Q: The target is an OmpA-like domain-containing protein from Betaproteobacteria.

Target sequence: MDAPSTKETDSADLEEANSIYFAKGATRIDTAGQDKLRHHAVRLKANPAQVVTLAGYTDDLGSASYNLAIAERRIEAVAKLLRTYGVPKNQIHPLRRYSAGRGEAMPACRTTECRQIMRRVEVIYGIR

Starting nanobody, numbered sequentially like the target: EVQLVESGGGLVQAGGSLRLSCVASGITFGRSMLAWYRQPPGNERDWVATILLSRTFYADSVKGRFTVSRDNAKNTLYLQMNSLEPEDTATYYCWDSFAHIWGQGTLVTVSS

The two are predicted to dock like this:
């Protein structure tokens, strides 16, 4: 029975393209993330009315203050690379930091696989 | 104000199905991590399921029976519960990792 909640949409592919993943504690963008960001840069340069908001996330391990600092560094790394690829500064804004975890008691993310995808910067498109 | 409001709970016989909804208001959230928890009578809250991006994760006790999903356009998280058992009786809560808040809960009672 395919209830209305069946989960198979084009949004899953878009979500993956818009997610730049990071290893635990890392703020460096790996080759896969660089490739995604080159593609985003091409799109942004071709569409001056489009803007992106960068949302940084961490896994649920560590303190909230540590996680917010890591999220900020990840956002800055992505923003810097987009600018290096030629994206005008006025197309990259505003920046938002998020921590999913606050050190623990009832973690919603319980596996290494889940935590691996928590650690990311999300590229969120809008129009100016 | 930011709120999560669960609905869809009720009384159902073992083997039955229910679909729970959790509607967020006061925020427009992106690709947050959203989760369902449940609290059986007289017990602690237990994790049930999580959705992160398009990936879903389930407690062993509900795998194959429950499906979590979301509709970002409606700011709504869903839990489809099939093949319900009396052990699934609990108040079900949704959780939003952005706001770090819980909803008020919706009671599911599964009669034997």
């Amino acid at each position: 029975m395919d209830a209305p909640s069946t989960k198979e949409t084009d949004s899953a592919d878009l979500e993956e393209a818009n997610s730049i993943y990071f290893a635990k504690g890392a703020t460096r963008i790996d080759t896969a993330g660089q490739d995604k960001l080159r593609h985003h840069a091409v799109r942004l340069k071709a569409n001056p009315a489009q803007v992106v908001t960068l949302a940084g996330y961490t896994d649920d391990l560590g303190s909230a203050s540590y996680n917010l600092a890591i999220a900020e560094r990840r956002i800055e790394a992505v923003a810097k690379l987009l600018r290096t690829y030629g994206v005008p500064k006025n197309q990259i804004h505003p920046l938002r930091r998020y921590s999913a975890g606050r050190g623990e008691a009832m973690p919603a993310c319980r596996t290494t696989e889940c935590r691996q995808i928590m650690r990311r910067v999300e590229v969120i498109y809008g129009i100016r | 104000e930011v709120q999560l409001v669960e609905s869809g709970g009720g009384l159902v016989q073992a083997g039955g199905s229910l679909r729970l909804s959790c509607v967020a208001s006061g925020i427009t959230f992106g690709r947050s991590m959203l989760a369902w928890y449940r609290q059986p009578p007289g017990n602690e809250r237990d994790w049930v399921a999580t959705i992160l991006l398009s990936r879903t994760f389930y407690a062993d006790s509900v795998k194959g029976r429950f499906t979590v999903s979301r509709d970002n356009a409606k700011n709504t998280l869903y839990l489809q519960m099939n093949s319900l058992e009396p052990e699934d009786t609990a108040t079900y809560y949704c959780w939003d990792s952005f706001a770090h808040i819980w909803g008020q809960g919706t009671l599911v009672t599964v009669s034997s």

All structures and binding effects here are computed predictions, not measurements.

Is A35L/F98R expected to leave the target bound more firmly? Binder Ala35 grazes target Ala108, and binder Phe98 rests on target Tyr98.

A: No, less firmly, the prediction says. Neither new residue keeps a steady contact, the pose shifts, and binder Tyr37 loses target Met106. Either change could be responsible.

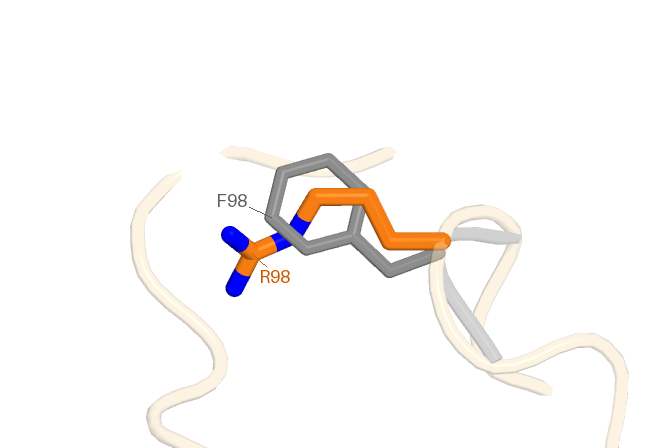
F98R, with the old binder overlaid on the new pose: old side chain gray, new orange, and target residues, blue elsewhere, too distant to draw. Throughout, dashed lines are the polar contacts of just the one model drawn; the text goes by what most predictions agree on, which may be fewer bonds.

Q: What does L53Y/F57Y do to predicted affinity? Binder Leu53 touches target Glu15, Tyr21 and Arg120, while binder Phe57 covers target Glu113, Cys114 and Ile117.

A: It reduces predicted affinity. Binder Tyr57 keeps those partners, but Tyr53 trades target Tyr21 and Arg120 for hydrogen bonds to Ser19 and Glu122, and the pose moves. Those bonds may not repay the lost packing.

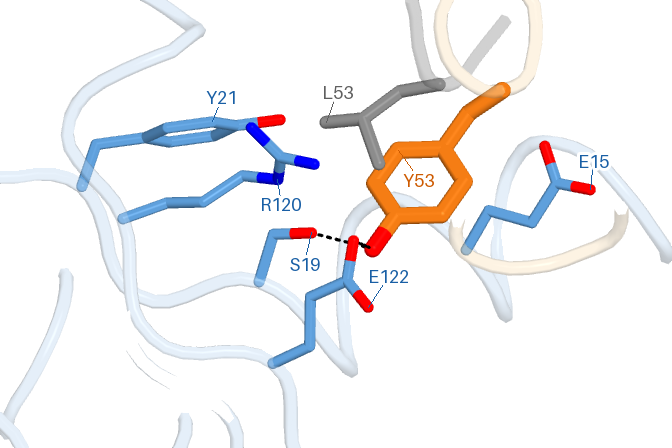
L53Y beside target Ser19, Tyr21, Arg120 and Glu122.

Q: What happens with L53A/S97D, which changes that leucine and a serine brushing target Ser99 and Ala100?

A: Predicted affinity falls. Both new residues hardly reach the target, and binder Arg31 and Ser54 lose backbone hydrogen bonds. Alanine is probably too short to fill leucine's place.

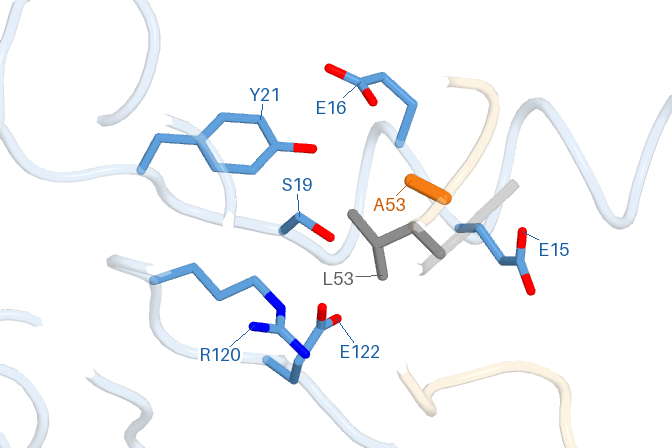
L53A near target Glu15, Tyr21 and Arg120.

Q: How does T50V/F57R compare with the best design so far? Binder Thr50 hydrogen-bonds to target Ala108's backbone, and binder Phe57 lies against the target's Ile117 helix.

A: It probably underperforms by far, and no reliable pose emerges. Valine lacks threonine's hydroxyl and arginine replaces an aromatic face with a charge, so either could hurt.

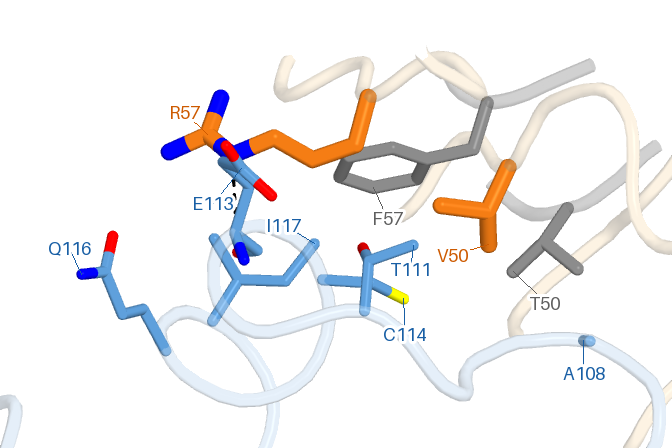
T50V/F57R with target Ala108, Glu113, Cys114 and Ile117.

Q: Is the L52I candidate predicted to bind more firmly? Binder Leu52, in CDR2, touches target Ile117 and Met118.

A: Yes, more firmly in the prediction, and it carries forward. Ile52 keeps both contacts and adds target Arg120. Branching nearer the backbone apparently fits this largely hydrophobic patch better.

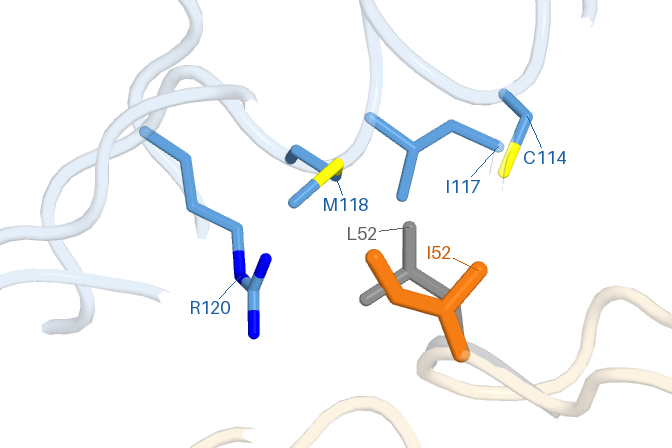
L52I beside target Ile117, Met118 and Arg120.

Q: What does R31W/I52L do? It restores the leucine and replaces binder Arg31, which touches target Glu15 and Glu122 and bonds through its backbone to target Arg120.

A: It reduces computed affinity. Trp31 keeps the backbone bond but exchanges target Glu15 for Ile124, and Leu52 loses target Arg120. The reversal could explain this, leaving tryptophan's effect uncertain.

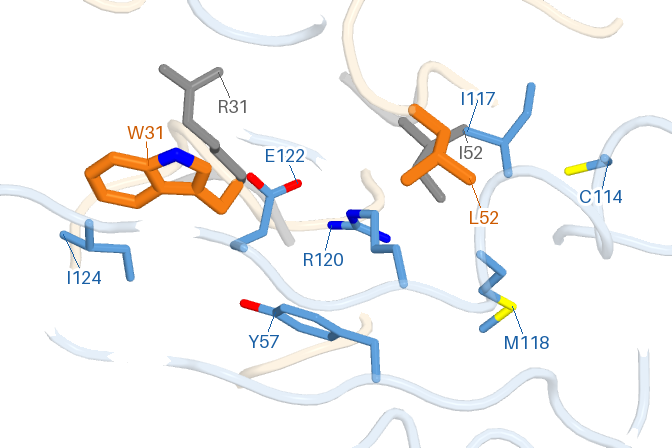
R31W/I52L with target Ile117, Arg120, Glu122 and Ile124.

Q: What happens when T50A/F57S replaces the binder's contacts with target Ala108 and the Ile117 helix?

A: Predicted affinity falls sharply, with no dependable pose. Smaller side chains plausibly give up both the hydrogen bond and the aromatic packing.

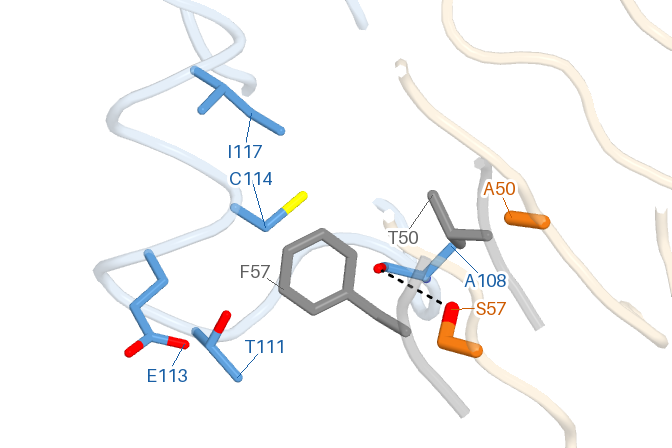
T50A/F57S near target Ala108, Cys114 and Ile117.

Q: How does M33A/L53Y compare? Binder Met33 touches target Cys109 and Met118; binder Leu53 now touches target Tyr21, Ile117 and Arg120.

A: It is expected to underperform badly. Ala33 retains only target Met118. Tyr53 hydrogen-bonds to target Ser19, Arg120 and Glu122 but leaves Tyr21 and Ile117. Lost hydrophobic contact seems to outweigh the polar gains.

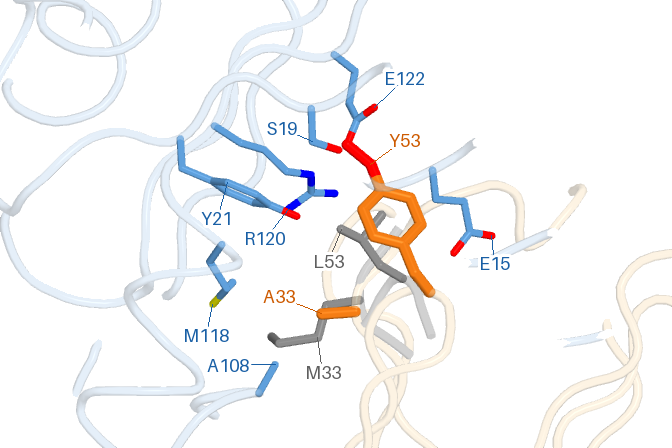
M33A/L53Y with target Ser19, Tyr21, Met118 and Glu122.

Q: Is the target expected to be held more firmly with T50W/S54T? Binder Thr50 bonds to target Ala108, and binder Ser54's backbone to target Glu15.

A: No, far less firmly, by prediction. There is no trustworthy pose to inspect, but tryptophan may be too bulky for threonine's spot against the target loop.

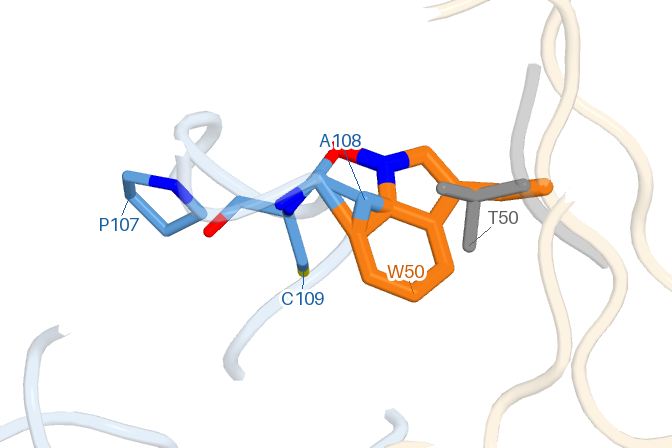
T50W beside target Pro107, Ala108 and Cys109.

Q: What does M33W/S54F do, changing the methionine on target Cys109 and Met118 and the serine bonded to target Glu15?

A: It greatly reduces modelled affinity. Trp33 touches target Ala100, Ala108 and Met118, while Phe54 only skims target Glu15. The pose shifts and binder Tyr37 loses target Ala108, suggesting that the added bulk displaces the binder.

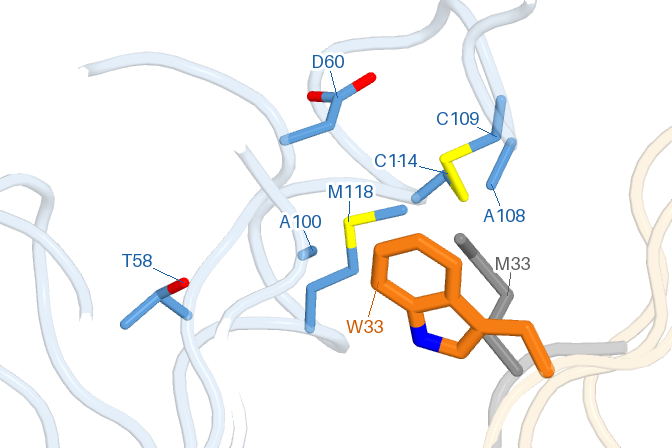
M33W among target Ala100, Ala108, Cys109 and Met118.

Q: What happens with R31Y/L53R? The old arginine lies against target Glu15 and Glu122, the leucine against target Tyr21, Ile117 and Arg120.

A: Computed affinity falls. Tyr31 preserves the contacts. Arg53 gains hydrogen bonds and a salt bridge to target Glu16, but loses target Ile117 and sits near target Arg120, whose like charge may repel it.

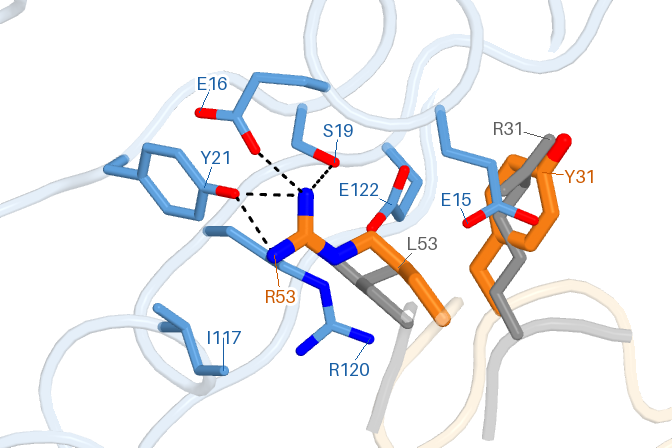
R31Y/L53R with target Glu15, Glu16, Tyr21 and Arg120.

Q: How does L53I/H100Y compare? Besides that leucine, it changes binder His100, which bonds to target Ala100's backbone.

A: This candidate probably underperforms by a wide margin. Ile53 swaps target Arg120 for Glu15, and Tyr100 leans on target Arg102 without the old bond. These modest differences don't readily explain so large a drop.

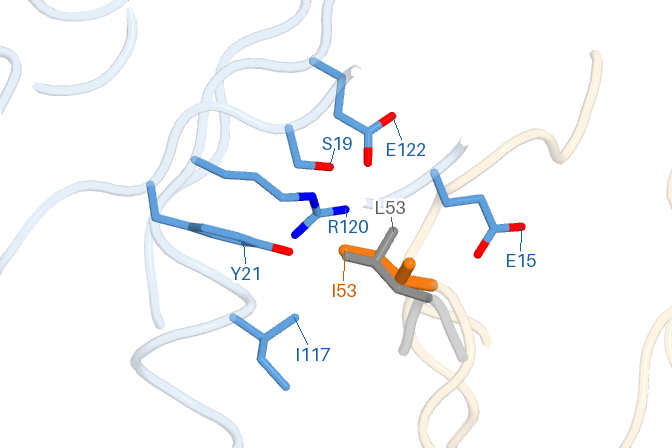
L53I near target Glu15, Tyr21, Ile117 and Arg120.

Q: With L53F alone, at that patch of target Tyr21, Ile117 and Arg120, is the nanobody predicted to bind more firmly?

A: No, less firmly, as modelled. Phe53 touches target Arg120 and Glu122, abandoning Tyr21 and Ile117. Leucine's shape seems to matter as well as its hydrophobicity.

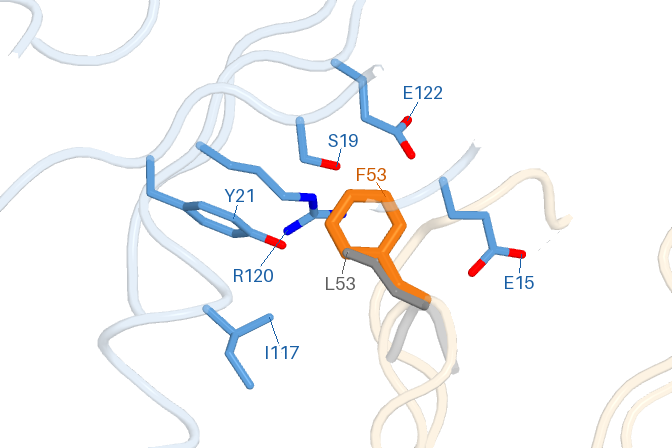
L53F beside target Tyr21, Ile117, Arg120 and Glu122.

Q: What does R55H do to computed affinity? Binder Arg55 forms a salt bridge with target Glu113 and touches target Ile117.

A: It leaves predicted affinity about the same and isn't kept. His55 retains the packing without the salt bridge, so that bridge probably contributes little.

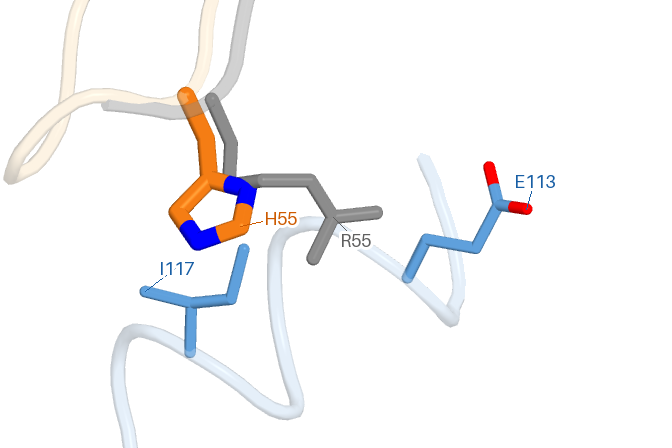
R55H with target Glu113 and Ile117.

Q: What happens with R31K/R55E, changing the arginines beside target Glu15 and Glu113, respectively?

A: Expected affinity falls steeply, and the pose is uncertain. Binder Glu55 may repel target Glu113, though the lysine could also contribute.

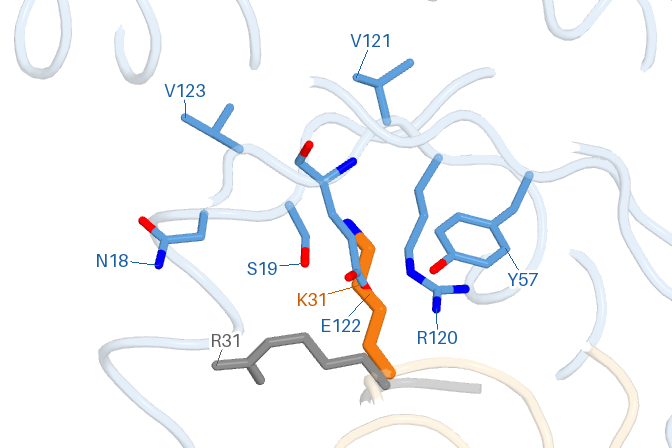
R31K overlaid on the earlier pose, near target Arg120 and Glu122.

Q: How does M33L/S97Y compare? Binder Met33 touches target Cys109 and Met118, while Ser97, in the binder's CDR3, scarcely reaches target Ser99.

A: It probably outperforms the best design so far, and both changes join L52I. Leu33 keeps methionine's partners, and Tyr97 reaches target Ala100, Glu104, Ala105 and Met118, although binder Tyr37 loses hydrogen bonds. The ring plausibly fills unused space, but neither change is tested alone.

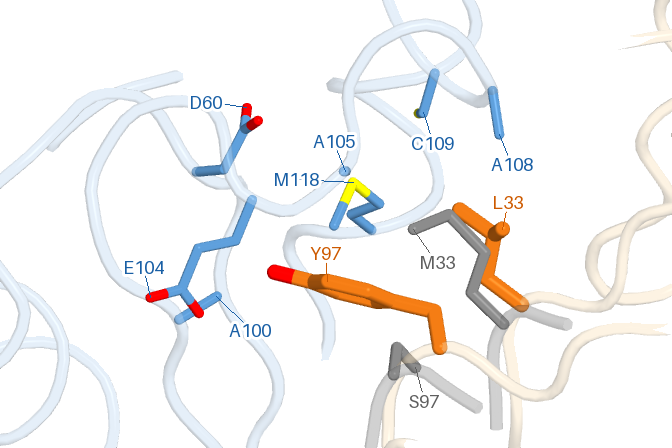
M33L/S97Y among target Ala100, Glu104, Cys109 and Met118.

Q: Is the R31H/H100D candidate expected to bind more firmly? Binder Arg31 now touches target Ile124 and retains its backbone bond to target Arg120; binder His100 just brushes target Glu104.

A: Yes, more firmly by prediction, and both carry forward. His31 keeps the backbone bond and hydrogen-bonds to target Glu15 and Glu122, while Asp100 forms a salt bridge with target Arg102. Better polar pairing at either site could explain the gain.

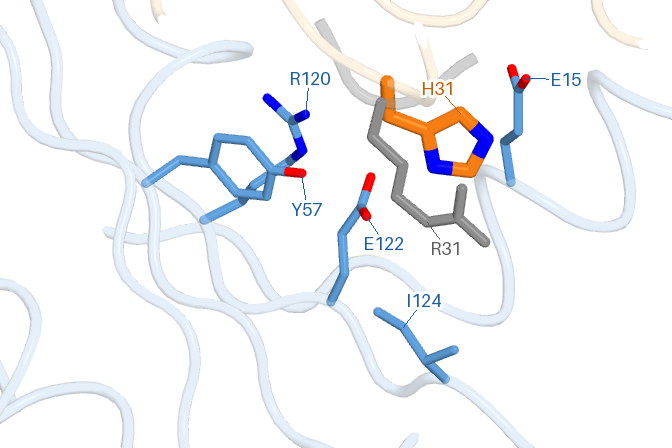
R31H beside target Glu15, Arg120 and Glu122.

Q: What does R55N/Y97S do? Binder Arg55 now pairs with target Glu16 and touches Ile117; binder Tyr97 contacts target Asp60, Gly101, Arg102, Met106 and Met118.

A: It greatly reduces predicted affinity. Asn55 keeps only target Ile117, and Ser97 only a backbone bond to target Arg102. Losing the ring's broad packing is a likely cause, though the lost salt bridge may matter too.

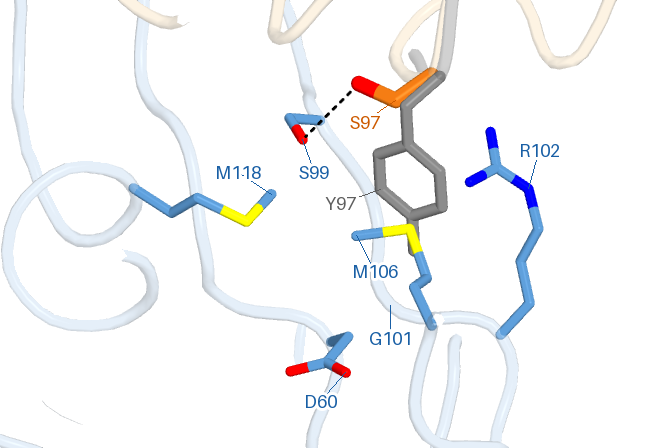
Y97S with target Asp60, Arg102, Met106 and Met118.

Q: Which design is best overall?

A: R31H/M33L/L52I/S97Y/H100D, predicted to bind far better than the start, with a confidently modelled interface.

Final sequence: EVQLVESGGGLVQAGGSLRLSCVASGITFGHSLLAWYRQPPGNERDWVATIILSRTFYADSVKGRFTVSRDNAKNTLYLQMNSLEPEDTATYYCWDYFADIWGQGTLVTVSS

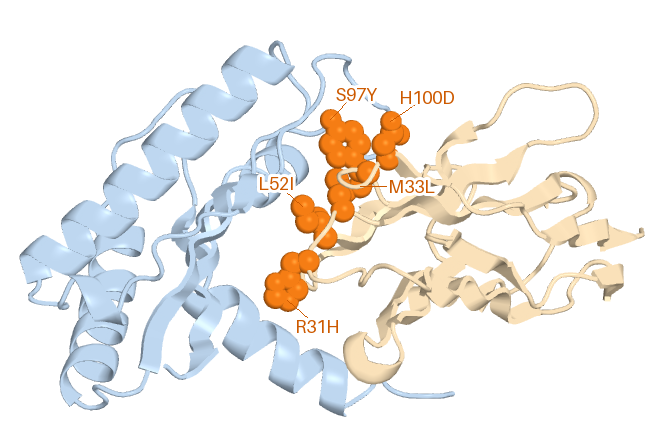
The final complex, target pale blue and binder pale orange, with changed side chains as orange spheres.

Q: What does this target want from a binder?

A: The predictions favor closely fitted hydrophobic side chains around target Ile117 and Met118: binder Leu33, Ile52, Leu53 and Phe57, with Tyr97 extending onto the neighboring loop. They also favor matched polar partners: Thr50's hydroxyl for target Ala108's backbone, small Ser54 for target Glu15, His31 for target Glu15 and Glu122, and acidic Asp100 for target Arg102. Among the retained changes, only L52I is supported in isolation.

They disfavor replacing binder Leu53, even for extra hydrogen bonds. Judging from paired changes, they also discourage replacing Thr50 or Phe57, putting tiny or bulky residues at 33, shrinking Tyr97, and placing a negative charge at 55.